# Designing a minibinder for pyridoxal 5'-phosphate synthase

A protein surface that mixes hydrocarbon with charged groups poses a chemical problem: a binder must cover the greasy parts without stripping water from charges it cannot pair. Here the surface belongs to pyridoxal 5'-phosphate synthase (glutamine hydrolyzing) from the Terrabacteria group, and the binder has 65 residues.

Target sequence: METGTSRVKKGMAEMQKGGVIMDVMNAEQARIAEAAGASAVMALERVPSDIRAAGGVARMADPTVVEEVMKVVSIPVMAKARIGHFVEAKVLESMGVDYIDESEVLTPADEVFHINKKEFTVPFVCGARDLGEALRRIGEGASMLRTKGEPGTGNIVAR

Starting binder: SEERERLYRRLMKVALEAYDEQVRQGRYPGVSREEFRRIFQKMIEVFRLRANGEDDQIDKVFDLN

Predicted starting complex, target first:
């Protein structure tokens, strides 16, 4: 049965259809993205060069980046949570982000358990490479799909 | 700053509640609650160091892997 929360999530996903989501690392970048006509911004983590040099991969979005961005733009703010990390998603939801992107660039989606996104009020964006992956993400409660592995801008397909 | 520290305290509370919810649902996280708290606290310390521009201190915090 479709609930009021589910209906709101579908409406939010529809608003992003065909739009451009821009990655940002701070408030200045977020203001620039909004002025350029982005439909939403993705608040990224700060990645120091030494963590990156050690082979580190971006993890949960940096809460201070999320908070800074949310204070300065009126368009939706998205933040990333690692695939299957329920706690990360709950932390982001508690911060009031408009969307959670459950994705990792290097992790094949079907090789890990995913978050049951129906347990959240916030809509989720997921990557999918083919119809089978898309249907599985939708079955888990994803509200939007995009081309897997694209940072920054991407194609958004509502459910 | 005090505002940022309030945020971190709130996020820890949310994280522990989420941990407890997974356990109640029979989804065991593979670590004890206290171990989880310590791991999340280290993540917060990394966030704090980044926010303060003290990225060179992250090695001292980091035994996350």
């Amino acid at each position: 049965m479709e609930t009021g929360t589910s209906r709101v999530k579908k409406g939010m996903a529809e608003m992003q259809k065909g739009g451009v989501i821009m990655d940002v690392m701070n408030a200045e970048q977020a203001r620039i993205a909004e002025a350029a006509g982005a439909s939403a911004v993705m608040a990224l983590e700060r990645v120091p060069s030494d963590i990156r040099a050690a082979g580190g991969v971006a993890r949960m979005a940096d809460p201070t980046v999320v908070e800074e961005v949310m204070k300065v733009v009126s368009i939706p703010v998205m933040a990333k949570a690692r695939i299957g990390h329920f706690v990360e998603a709950k932390v982001l939801e508690s911060m009031g982000v408009d969307y959670i992107d459950e994705s990792e660039v290097l992790t094949p989606a079907d090789e890990v358990f995913h978050i049951n996104k129906k347990e959240f009020t916030v809509p989720f964006v997921c990557g999918a490479r083919d119809l089978g992956e898309a249907l599985r993400r939708i079955g888990e409660g994803a509200s939007m799909l995009r081309t897997k592995g694209e940072p920054g801008t991407g194609n958004i397909v509502a459910r | 700053s005090e505002e940022r520290e309030r945020l971190y305290r709130r996020l820890m509370k949310v994280a522990l509640e989420a941990y407890d919810e997974q356990v109640r649902q029979g989804r065991y996280p593979g670590v004890s609650r206290e171990e989880f708290r310590r791991i999340f606290q280290k993540m917060i310390e990394v966030f704090r160091l980044r926010a303060n521009g003290e990225d060179d201190q992250i090695d001292k915090v980091f035994d996350l892997n």

Every structure and every gain or loss in binding below is computed, with nothing measured. Each round alters the running best, initially the starting binder, which has no reliably predicted position on the target. Changes always refer to binder residues.

## Round 1

What does R10D/A18Y do in the first helix? It scores below the start and is dropped. One change reverses a charge and the other adds a ring, but neither design docks convincingly, so contacts cannot explain the difference.

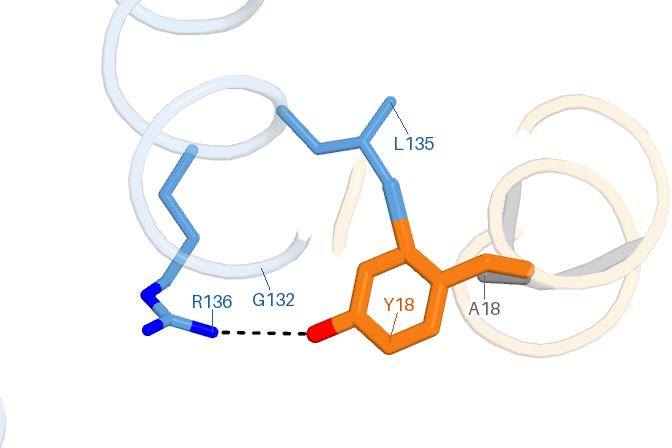
A18Y near target G132, L135 and R136, with the old binder overlaid on the new pose (old side chain gray, new orange, target blue). Dashes in these pictures mark polar contacts in a single prediction; only those that persist from model to model count as bonds in the text.

## Round 2

How does F47W, in the second helix, fare? It is predicted to bind better and becomes the running best. A defined complex appears, with tryptophan against target M60, D62 and P63 and hydrogen bonded to the M60 backbone. Its broader ring and NH donor, which phenylalanine lacks, plausibly help anchor the binder.

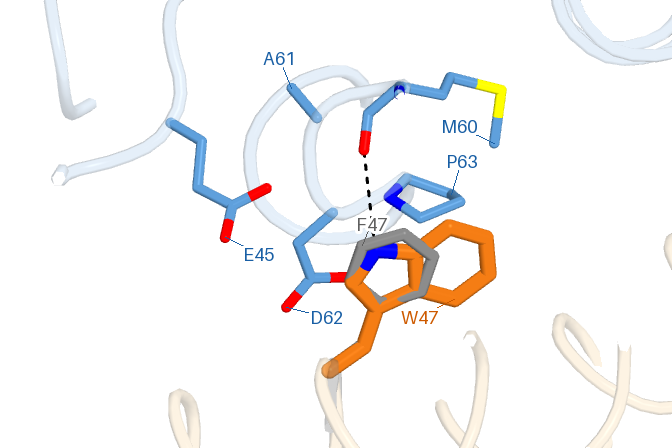
F47W with target E45, M60, A61, D62 and P63.

## Round 3

What follows from R50L/D63E? The pair is computed to be favorable and is kept. Leucine still touches target E45, but gives up arginine's salt bridge to it and a backbone hydrogen bond to target R46. It also removes a positive charge near target R59, which may compensate. Binder position 63 makes no lasting contact, though its contribution is not separated.

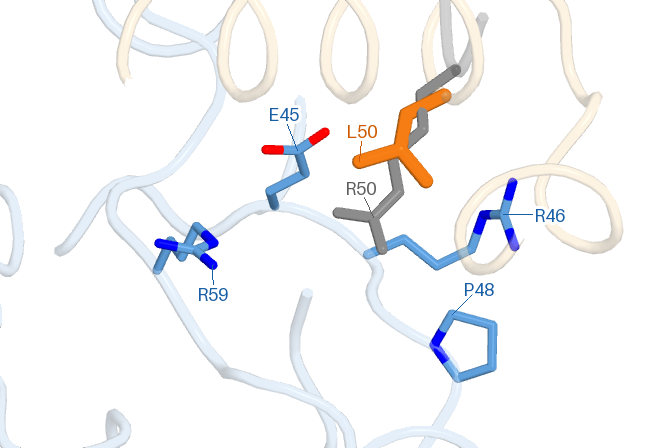
R50L with target E45, R46, P48 and R59.

## Round 4

And L11V/M43R? This design outperforms the running best in silico and replaces it. Valine, in the first helix, retains target P63 and V91 but loses M95. Arginine, in the second, adds a salt bridge to target E45 and a hydrogen bond to the target M60 backbone. These may outweigh its closeness to positive target R59, although neither change is tested alone.

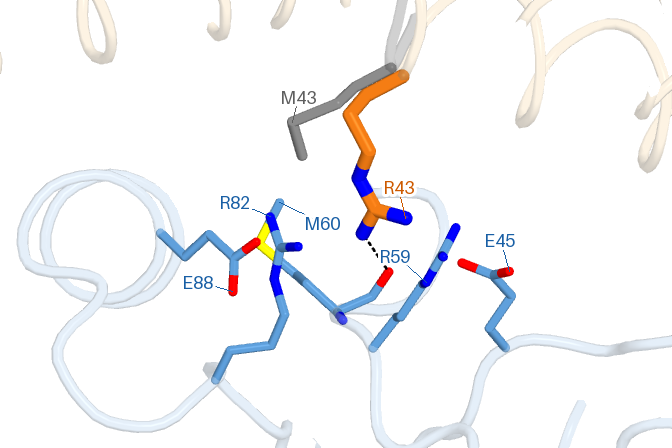
M43R with target E45, R59, M60, R82 and E88.

## Round 5

What comes of R4Y/W47H/L50K? The variant is expected to be a much weaker binder and is discarded. Histidine hydrogen bonds to target D62 but loses tryptophan's contact with M60 and P63, while lysine only grazes target E45. Tyrosine touches target T64 as arginine did. Lost nonpolar coverage is a likely cost.

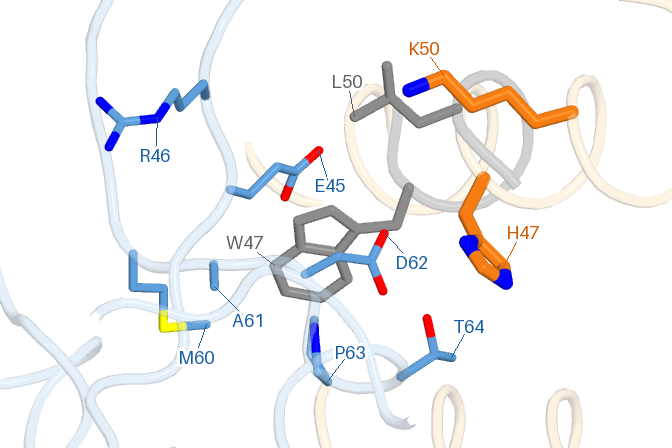
W47H/L50K with target E45, R46 and M60 through T64.

## Round 6

How does V11I/V14Q/F40Y compare? It scores far below the running best, which stays. The binder's valines had covered target P63, V91 and S94, with F40 skimming V91; now no dependable placement emerges. Extra bulk or polarity over this largely nonpolar patch could be responsible.

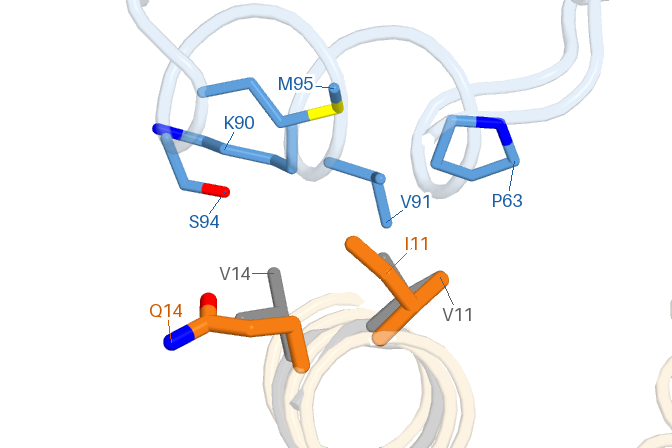
V11I/V14Q with target P63, K90, V91, S94 and M95.

## Round 7

What is the effect of P29V/F40W? Predicted binding is about the same, and the pair is not adopted. Loop position 29 stays clear of the target. Tryptophan reaches target M60, V87, E88 and V91, far more than phenylalanine did. Meanwhile, binder R43 switches from target E45 to E88 and loses its backbone bond to M60, perhaps offsetting the gain.

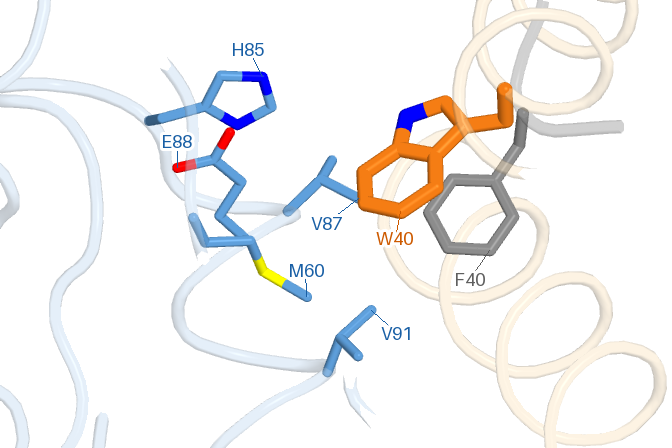
F40W with target M60, H85, V87, E88 and V91.

## Round 8

Where does L7M/F40Y land? It is predicted to bind worse and is set aside. Methionine keeps leucine's contacts with target P63, T64 and E67 and adds M95, while tyrosine brushes target M60, V87 and V91. The contacts do not explain the decline.

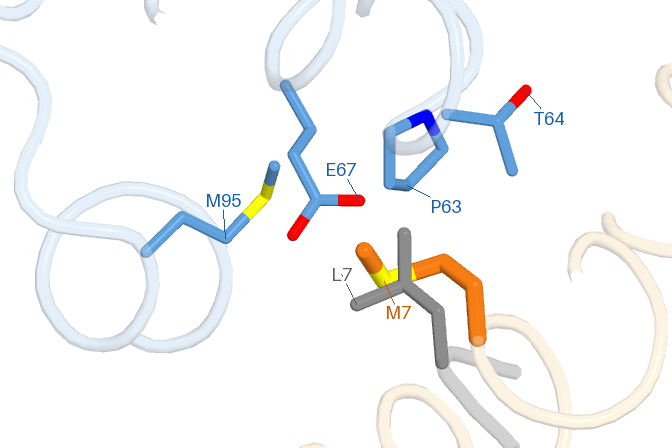
L7M with target P63, T64, E67 and M95.

## Round 9

What happens with R43I/W47F? The combination is computed to be strongly unfavorable, so the running best stands. Isoleucine hardly reaches target R59 and cannot replace arginine's bonds to target E45 and M60. Phenylalanine still covers target M60, D62 and P63, which suggests that the missing polar bonds matter, though the smaller ring may contribute.

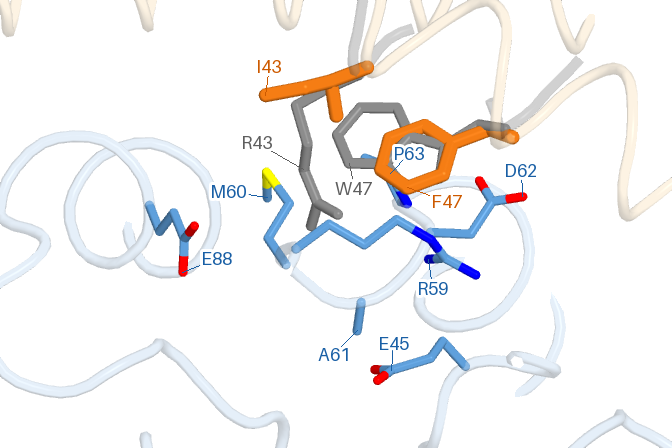
R43I/W47F with target E45, R59 through P63, and E88.

## Round 10

How about Y8W/Y19V in the first helix? It underperforms badly in silico and is dropped. Binder Y8 had lain against target D62 and T64, hydrogen bonding to D62, while Y19 just reached target V87. The variant has no trustworthy docking; losing Y8's hydroxyl is one possible cause.

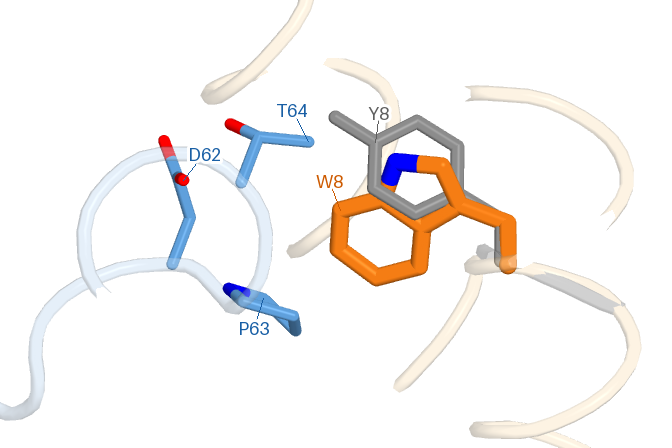
Y8W with target D62, P63 and T64.

## Round 11

What does W47Y/L50T bring? It scores about level with the running best and is not retained. Tyrosine covers target E45 and A61 through P63 and hydrogen bonds to the M60 backbone, while threonine only skims target E45 and R46. A large ring bearing a donor seems to suit position 47.

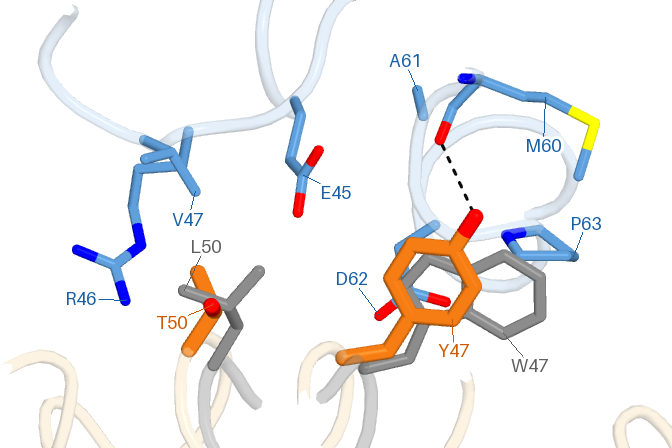
W47Y/L50T with target E45, R46, V47 and M60 through P63.

## Round 12

What results from A15Q/Q22K? Predicted binding is far worse, and neither change is kept. In the first helix, A15 had sat close to target V87 and V91, and Q22 against target F86. The binder's position becomes uncertain, possibly because a longer polar chain or a new charge fits poorly beside these hydrophobic residues.

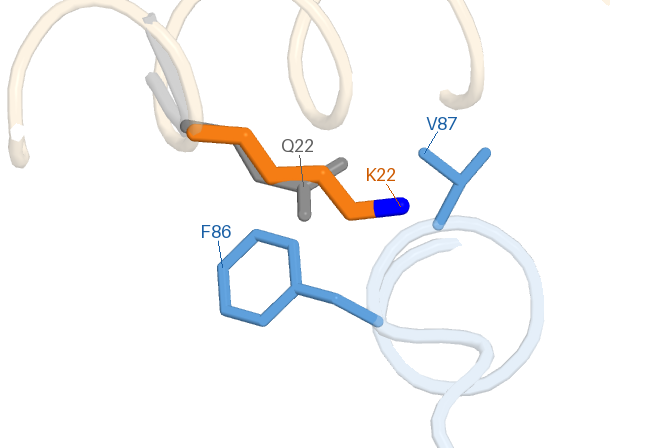
Q22K with target F86 and V87, the variant overlaid on the earlier design's pose.

## Round 13

What does Q25K do alone? It leaves predicted binding essentially unchanged and is not adopted. Lysine, late in the first helix, turns a glancing contact with target E119 into a salt bridge. Such a pair may barely repay the cost of displacing water.

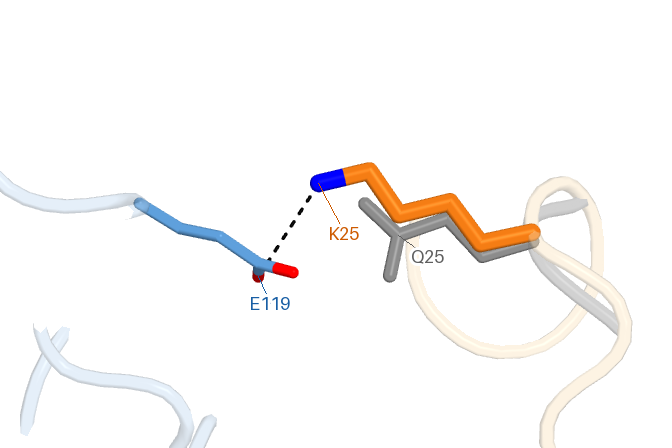
Q25K with target E119.

## Round 14

How does A18F/R43Y perform? It is expected to be a far weaker binder and is discarded. Binder A18 had nestled against target F86, V87 and K90, and R43 had bonded to target E45 and M60. No credible complex remains, perhaps through crowding at position 18, loss of arginine's bonds, or both.

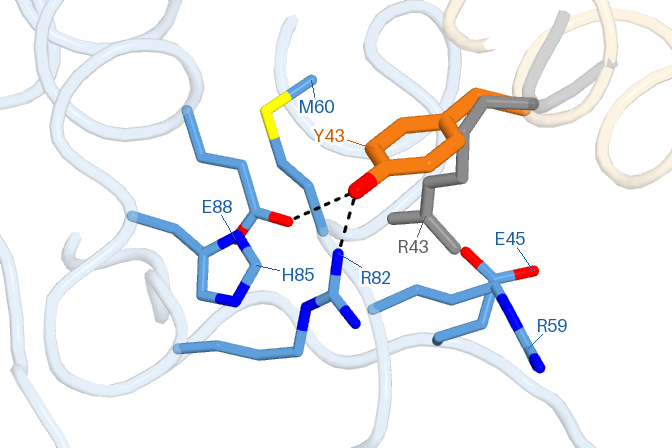
R43Y with target E45, R59, M60, R82, H85 and E88.

## Round 15

What about S1D/F36H/F40W? It scores above the running best and takes its place. Tryptophan again spreads across target M60, V87, E88 and V91, and binder R43 again loses its backbone bond. Histidine touches target V87 as phenylalanine did, and position 1 stays off the interface. Since F40W with P29V gave no gain, the wider coverage cannot take sole credit.

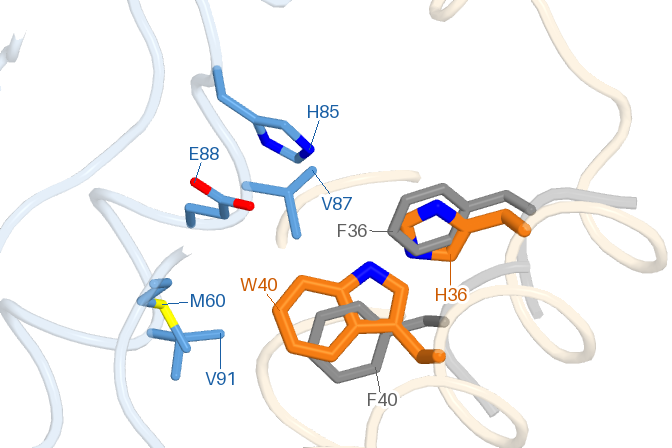
F36H/F40W with target M60, H85, V87, E88 and V91.

## Round 16

What does R4L/Q25K yield? It is predicted to bind better and is carried forward. Leucine replaces arginine against target T64, lysine pairs with target E119, and binder Y8 moves its hydrogen bond from target D62 to T64. Q25K alone was neutral in an earlier design, hinting that leucine helps, perhaps by meeting threonine's methyl group without a charge.

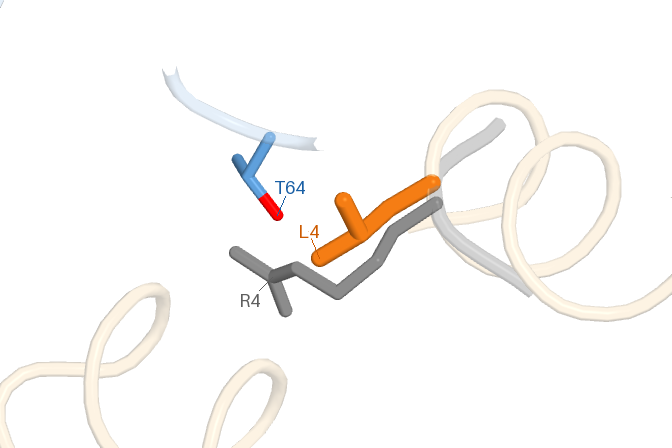
R4L with target T64.

## Round 17

How does L4A/R10M/R27L turn out? It underperforms in silico and is dropped. Alanine scarcely reaches target T64. Methionine trades a salt bridge with target E67 for faint contact with S94 and M95, and the loop leucine forfeits one with target E119. Any of these losses could contribute.

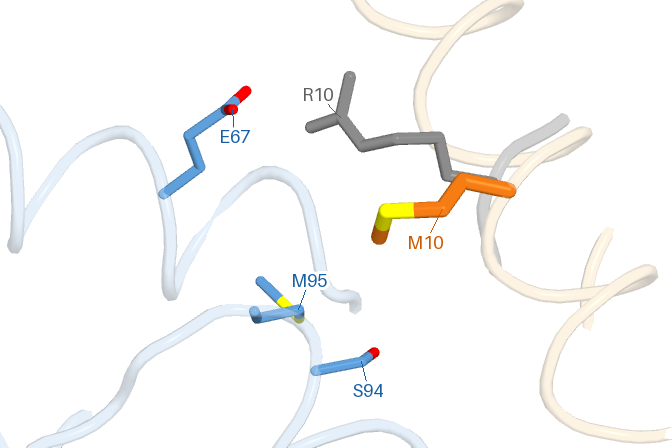
R10M with target E67, S94 and M95.

## Round 18

What follows from L4E/I58V? The pair is computed to be highly unfavorable and is not kept. Binder L4 had touched target T64, and I58, in the third helix, target I51; the variant no longer settles into a reliable position. Glutamate may be repelled by target D62 and E67, and valine may be too short.

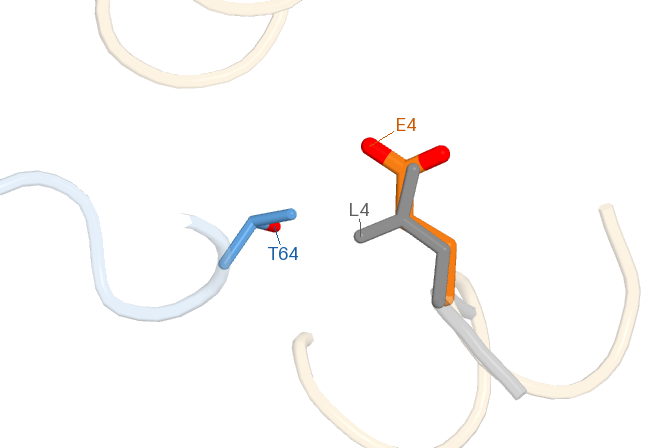
L4E with target T64.

## What this target wants

The best design overall comes from round 16. It carries S1D/R4L/L11V/Q25K/F36H/F40W/M43R/F47W/R50L/D63E, has a confidently modelled interface, and is predicted to bind far better than the start.

Final binder: DEELERLYRRVMKVALEAYDEQVRKGRYPGVSREEHRRIWQKRIEVWRLLANGEDDQIDKVFELN

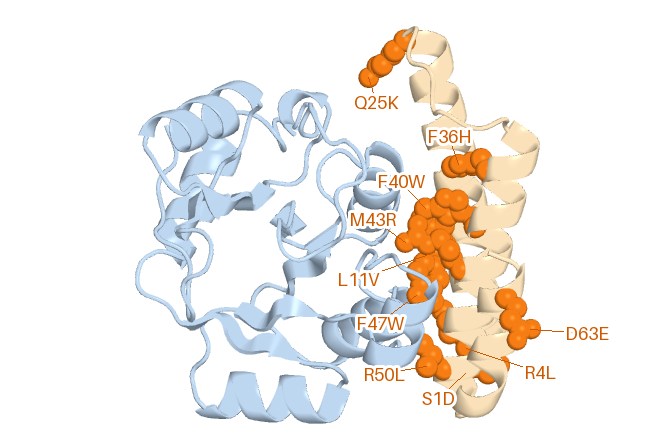
The whole final complex, target pale blue and binder pale orange, with side chains that differ from the start as orange spheres.

The predictions favor a large ring with a hydrogen bond donor at binder position 47, beside target M60, D62 and P63; F47W is the only gain isolated to one change. Nearby, they favor arginine at 43, pairing with target E45 or E88, and accommodate tryptophan at 40 over target V87 and V91.

Along the first helix, they favor leucines at 4 and 7, tyrosine at 8, and compact nonpolar residues at 11, 14, 15 and 18, facing target P63, T64, F86, V87 and V91. Binder L50 and I58 extend the nonpolar contact to target V47 and I51. Complementary charges complete the interface: binder E3 with target K71, R10 with E67, and K25 and R27 with E119.

With the caution that most changes came in groups, the predictions argue against enlarging the first helix's compact residues, putting an acid at 4, shrinking the ring at 47, or removing the charge at 43.